The target was a polyketide cyclase from a Chloroflexota bacterium.

Target sequence: MGEHYEFTDVWTIPAGIDFAWRMVDDVASWPNWWPDYRFAEVVSDIKHGPGTRWHVKVKSDLPYTLDFNFTVLAHEPPGYVRTRVEGFFDGEIDWRLERLSSNQTRMTLHEQTETRWALINVTARLGGRWLLIRNHKSAMRRGEMGMKAALARGYMPPDLDGVPVG

Starting antibody Fv, numbered sequentially along each chain: VH: EVQLVESGGGLVQPGGSLRLSCATSGFTFSKYWMSWVRQAPGKGLVWIGEVDPDGTLKNYTPSLKDQFTISRDNAKNTLYLQMNSLRAEDTAVYYCTRDPETGGLHLGQWFEYWGQGTLVTVSS VL: DIQMTQSPSSLSASVGDRVTITCRASQDILFFLNWYQQKPGKAPKLLIYYASILESGVPSRFSGSGSGTDFTFTISSLQPEDIATYYCQQGFSEPVTFGQGTKLEIK

All structures and binding effects were predicted from computer-built interfaces, and none was measured.

## Step 1: Two VL rings

VL F31→Y added a hydroxyl to a ring that lay against target R125 and L126, while VL Y50→F removed one from a ring resting on R125. The variant was predicted to be less able to bind, so the starting sequence remained the working design.

VL F50 met both helix residues, but Y31 only grazed them, and VH L105 lost its packing against target Y64, F88 and L119. The binder may have shifted as a whole, although neither edit could be blamed alone.

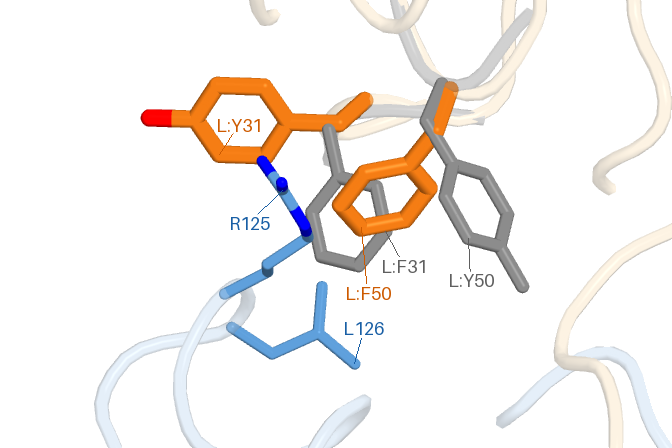
VL Y50→F and F31→Y are shown with target R125 and L126, with old side chains in gray, new ones in orange and target residues in blue. Dashes in these pictures mark polar contacts in a single prediction; the text counts only contacts that most of the models share.

## Step 2: VH 57 and 104

VH L57→F enlarged a leucine that leaned on target R38 and K57, and VH G104→D placed an acid where glycine had skimmed target F88. The predicted effect was to weaken binding greatly, and both edits were dropped.

No reliable complex emerged, so new contacts could not be read. The rigid ring may have fitted poorly, or aspartate may have strained CDR-H3 and brought a charge near a nonpolar surface.

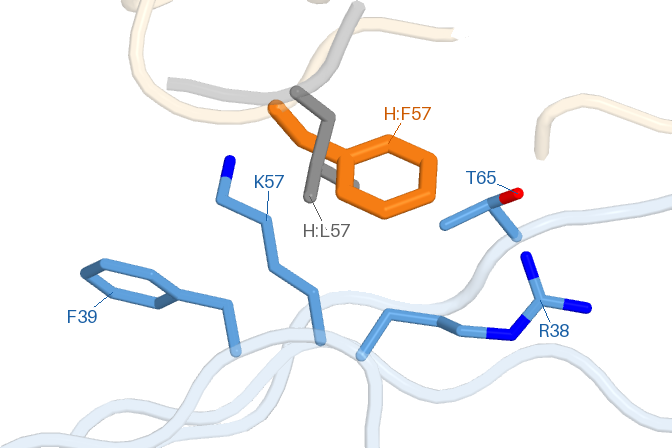
VH L57→F is shown with target R38, F39, K57 and T65.

## Step 3: VL 30

VL L30→A shortened a CDR-L1 side chain in light contact with target L62 and L131. Our calculations indicated that the edit disfavored complex formation, and leucine stayed.

The alanine brushed target L126, which VL F32 now also packed against. These small changes did not explain the loss, though leucine may have helped to shape its loop.

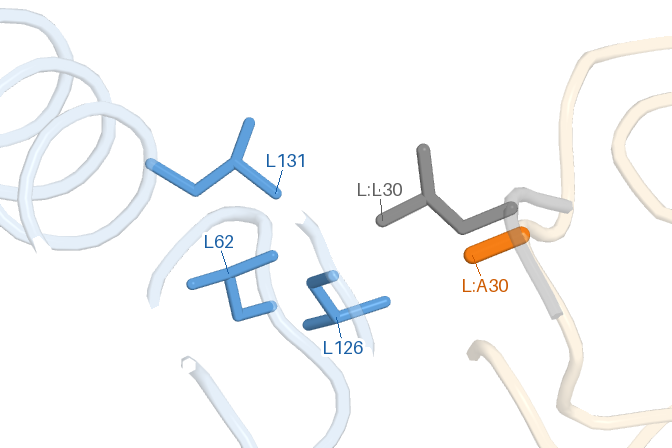
VL L30→A is shown with target L62, L126 and L131.

## Step 4: VH 56 and 106, VL 32

VH T56→S, VH H106→I and VL F32→L came together. The threonine had rested on target F39 and hydrogen-bonded to K57, the histidine had grazed target P63, Y64 and T65, and the phenylalanine had lain on P63. The variant was expected to be far less able to bind and was discarded.

Its position on the target was uncertain. Aromatic faces pack well against proline, so losing VL F32 was one plausible cause.

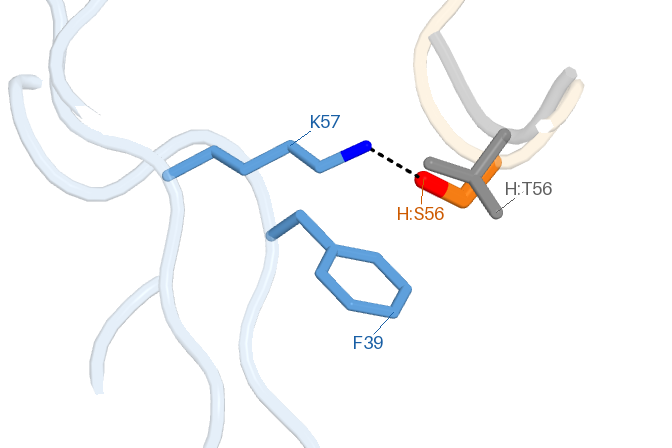
VH T56→S is shown with target F39 and K57.

## Step 5: VH 58 and 103

VH K58→I changed a residue with no lasting target contact, and VH G103→W replaced a glycine that just reached target F88. Their computed effect was to strengthen binding, and both entered the working design.

VH W103 packed against target W117, while VH I58 stayed out of contact. Burying a broad indole against an aromatic helix residue was the likelier source of the gain, but the edits were never separated.

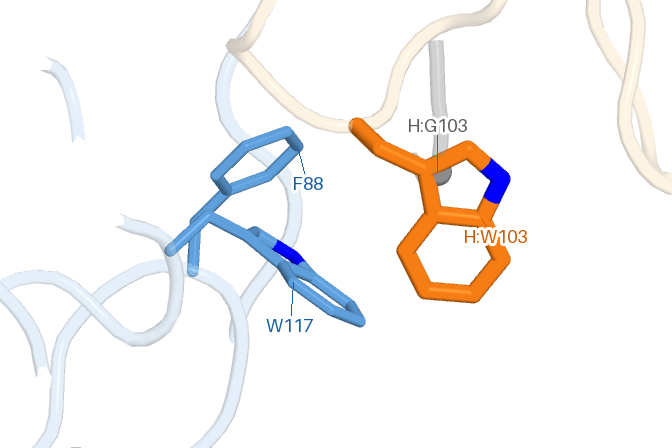
VH G103→W is shown with target F88 and W117.

## Step 6: VH 105, VL 50 and 92

VH L105→Y was combined with VL Y50→F and F92→A. In the working design, the leucine lightly touched target A118 and V122, the tyrosine lay against target R125, and the phenylalanine against target P63. Our calculations indicated that the set strongly disfavored complex formation, and it was not kept.

The model gave no dependable arrangement. Stripping a ring from beside target P63 may have been costly, as may either accompanying edit.

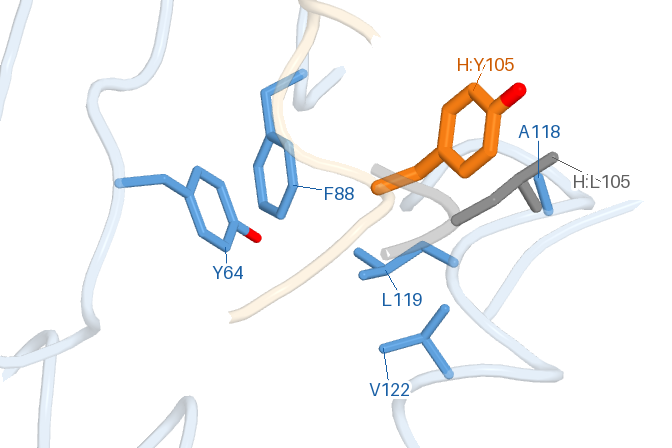
VH L105→Y is shown with target Y64, F88, A118, L119 and V122.

## Step 7: VH 33, VL 31 and 92

VH W33→V shrank the residue covering target T65, VL F31→W enlarged the ring on target R125 and L126, and VL F92→T removed a ring from target P63. The binder was predicted to be much less able to bind, so the working design stood.

The partners could not be placed together with confidence. Small branched side chains probably could not cover the target loop as the rings had, though the added tryptophan might also have interfered.

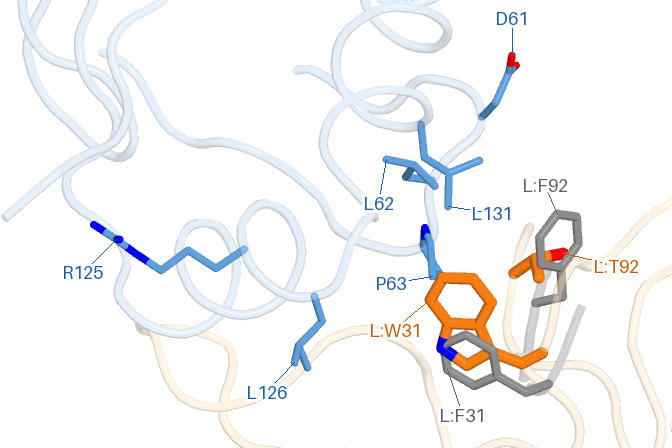
VL F31→W and F92→T are shown with target D61, L62, P63, R125, L126 and L131.

## Step 8: VH 53

VH P53→K replaced a CDR-H2 proline that made no consistent target contact. The modelled effect was to leave binding about as it was, and proline was retained.

Lysine found no partner either. Elsewhere, VH W103 gained packing against target A118, N121 and V122, and VH D54 no longer sat near the like charge of target D67. These changes brought no clear benefit, and VH position 53 appeared tolerant.

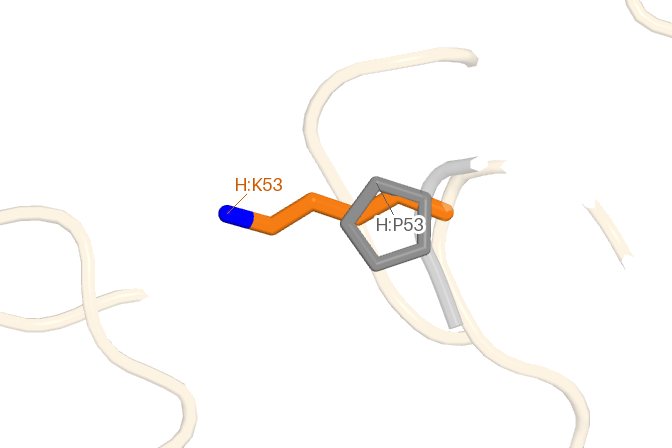
VH P53→K is shown with no target residue near enough to draw.

## Step 9: VH 56 and 57, VL 91

VH T56→W, VH L57→W and VL G91→F all added bulk. The VH pair had between them contacted target R38, F39 and K57, while the glycine had skimmed target P63. Our calculations indicated that the edits heavily disfavored complex formation, and all were rejected.

No trustworthy structure resulted. Crowding was a reasonable guess, since large rings had been added where the partners already met.

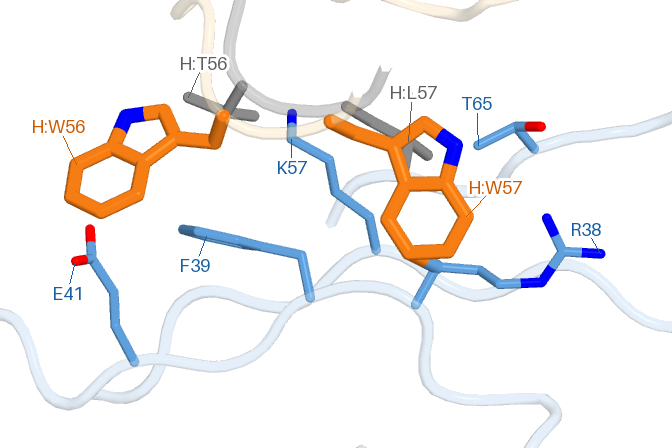
VH L57→W and T56→W are shown with target R38, F39, E41, K57 and T65.

## Step 10: VL 32

VL F32→M exchanged a ring lying on target P63 for a flexible nonpolar chain. The variant was expected to be far less able to bind, and phenylalanine stayed.

This edit alone left the binding mode unresolved. Together with the leucine tried in step 4, it suggested that hydrophobicity was insufficient here and that the target proline needed a flat aromatic face.

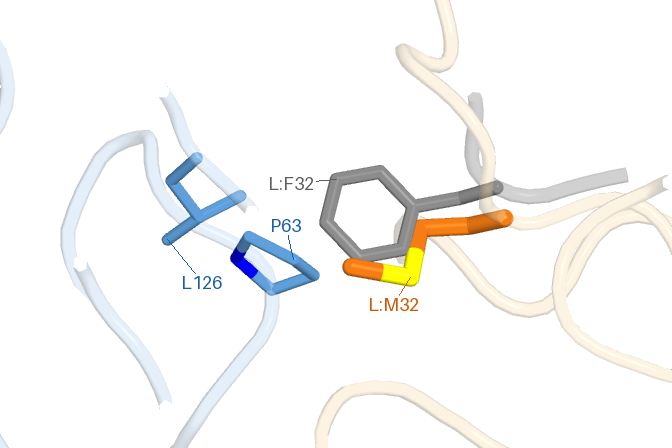
VL F32→M is shown with target P63 and L126.

## Step 11: VH 106

VH H106→R replaced a histidine that by then had no persistent target contact. The predicted effect was to strengthen binding, and arginine joined the working design.

The new side chain only brushed target P63, Y64 and T65. The gain belonged to this edit, but such faint contacts did not explain it. Arginine's reach or charge may have suited the bound shape of CDR-H3.

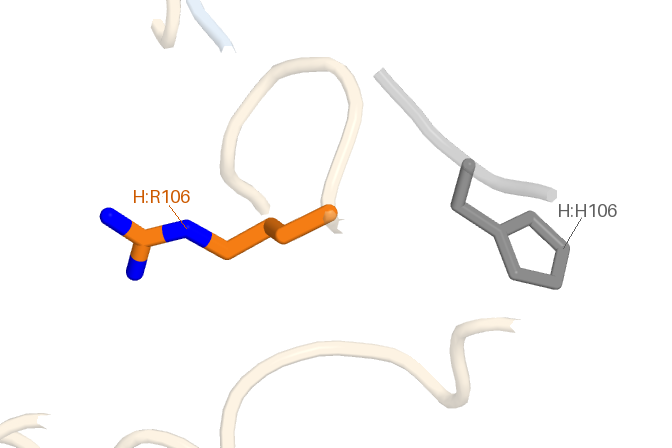
VH H106→R is shown with the earlier binder overlaid on the new pose and no target residue near enough to draw.

## Step 12: VH 56, 105 and 107

VH T56→N, L105→F and L107→E were made together. The threonine had engaged target F39 and K57. VH L105 had nestled among target Y64, F88, A118, L119 and V122, and VH L107 among target P63, Y64, V122 and R125. Our calculations indicated that the combination disfavored complex formation, and it was set aside.

VH N56 preserved threonine's contacts. VH F105 kept target Y64 and F88 but traded the others for W117. VH E107 packed against target Y64, V122 and T123, hydrogen-bonding to the backbone of the latter two and to the T123 side chain. VL Y50 lost its contact with target R125. The new hydrogen bonds may not have repaid the cost of burying a carboxylate in a largely nonpolar patch.

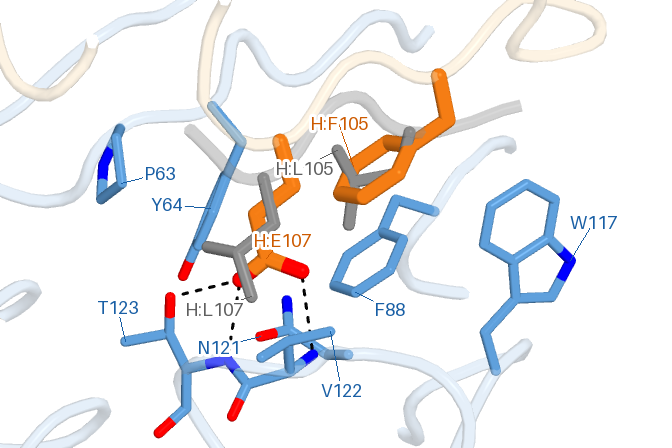
VH L105→F and L107→E are shown with target P63, Y64, F88, W117, N121, V122 and T123.

## Step 13: VH 53, 99 and 109

VH P53→Q, D99→S and Q109→N altered residues with no regular hold on the target. The variant was predicted to be better able to bind and became the working design.

None of the new residues made a stable contact, and VL E94 lost its packing and salt bridge with target K59, so the contacts did not account for the gain. The edits at VH 99 and 109 might have helped CDR-H3 settle.

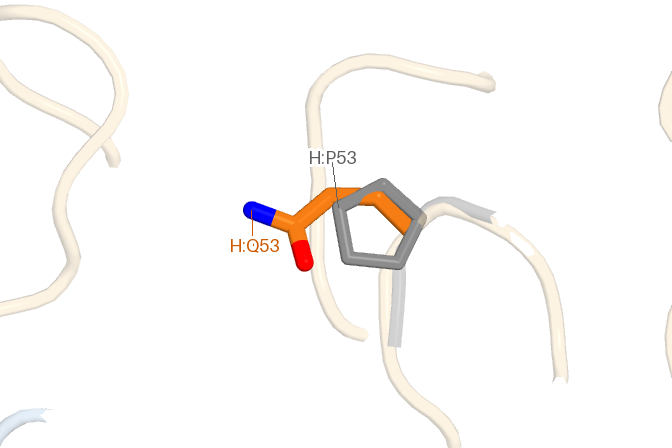
VH P53→Q is shown with no target residue within drawing range.

## Step 14: VH 104, VL 31 and 91

VH G104→L and VL G91→S replaced glycines that grazed target F88 and P63, respectively, while VL F31→W enlarged the ring on target R125 and L126. The computed effect was to weaken binding sharply, and none was carried forward.

VH L104 pressed against target G87, and both VL replacements kept the earlier contacts. VH L107 lost target R125, although VL E94 regained target K59. Every variant replacing either glycine had fared poorly, hinting at tight space or special backbone geometry, but other edits had always been present.

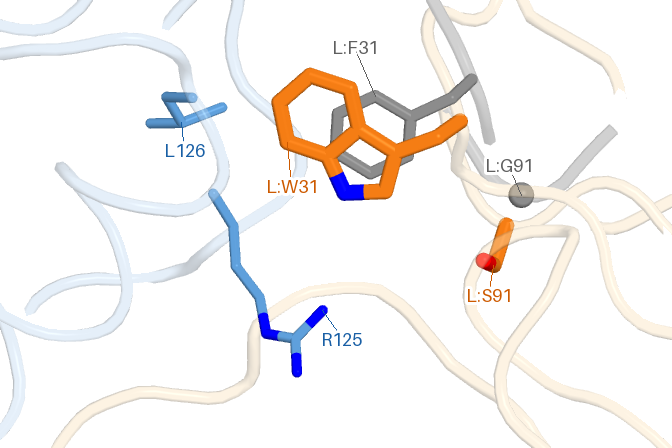
VL F31→W and G91→S are shown with target R125 and L126.

## Step 15: VL 31

VL F31→D put an acid in place of the ring against target R125 and L126. Our calculations indicated that the edit was roughly neutral toward complex formation, and phenylalanine remained.

Aspartate formed a salt bridge with target R125, while VH W103 gained target V122 and VH L105 lost target Y64. An arginine offers both a nonpolar stem and a charged tip, so charge pairing apparently compensated for the lost packing.

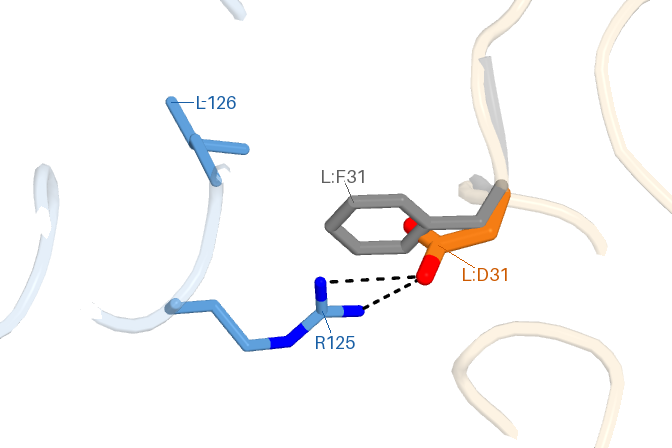
VL F31→D is shown with target R125 and L126.

## Step 16: VH 54 and 106, VL 91

VH D54→Q neutralized an acid paired with target K57. It came with VH R106→W, at a residue brushing target P63 and Y64, and VL G91→M, at one brushing P63. The variant was expected to be far less able to bind and was dropped.

No credible complex was obtained. Losing the salt bridge, losing the arginine or crowding the target loop could each have contributed.

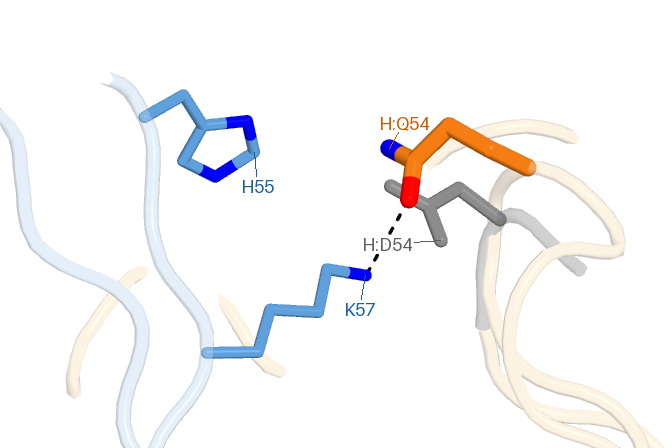
VH D54→Q is shown with target H55 and K57.

## The resulting design

The best design was that of step 13, predicted to bind far better than the start. It carried VH P53→Q, K58→I, D99→S, G103→W, H106→R and Q109→N, with VL unchanged.

Final sequences: VH: EVQLVESGGGLVQPGGSLRLSCATSGFTFSKYWMSWVRQAPGKGLVWIGEVDQDGTLINYTPSLKDQFTISRDNAKNTLYLQMNSLRAEDTAVYYCTRSPETWGLRLGNWFEYWGQGTLVTVSS VL: DIQMTQSPSSLSASVGDRVTITCRASQDILFFLNWYQQKPGKAPKLLIYYASILESGVPSRFSGSGSGTDFTFTISSLQPEDIATYYCQQGFSEPVTFGQGTKLEIK

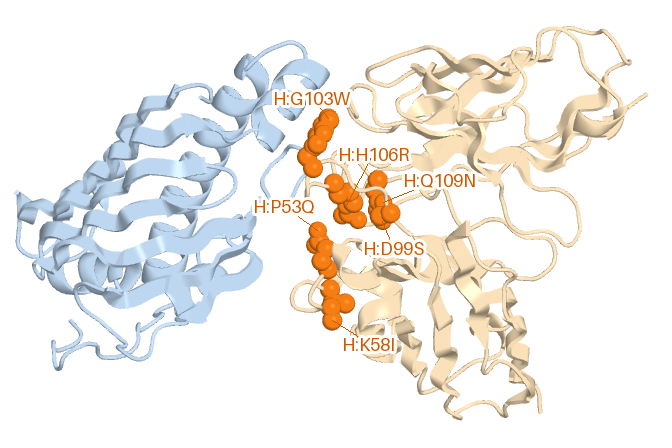
The final complex is shown with the target in pale blue, the binder in pale orange and side chains that differ from the start as orange spheres.

The predictions favored aromatic cover for the target loop around P63. VL F32 and F92 lay on that proline, VH G108 hydrogen-bonded to its backbone, and VH W33 covered target T65. The evidence for needing a ring was clearest at VL 32.

Along the target's helical surface and the neighboring Y64 and F88, they favored nonpolar packing by VH W103, L105 and L107. VL Y50 and F31 met target R125, with aspartate an acceptable alternative at VL 31. The target's basic strand residues were matched by acids, VH D52 and D54 for K57 and VL E94 for R38, with the modestly sized VH T56 and L57 packed alongside.

Despite their faint contacts, arginine at VH 106 and leucine at VL 30 were also preferred. The predictions argued against removing the rings around target P63 and, on the less certain evidence of combined edits, against placing large rings at VH 56 and 57, burying an acid at VH 107, or replacing the glycines at VH 104 and VL 91.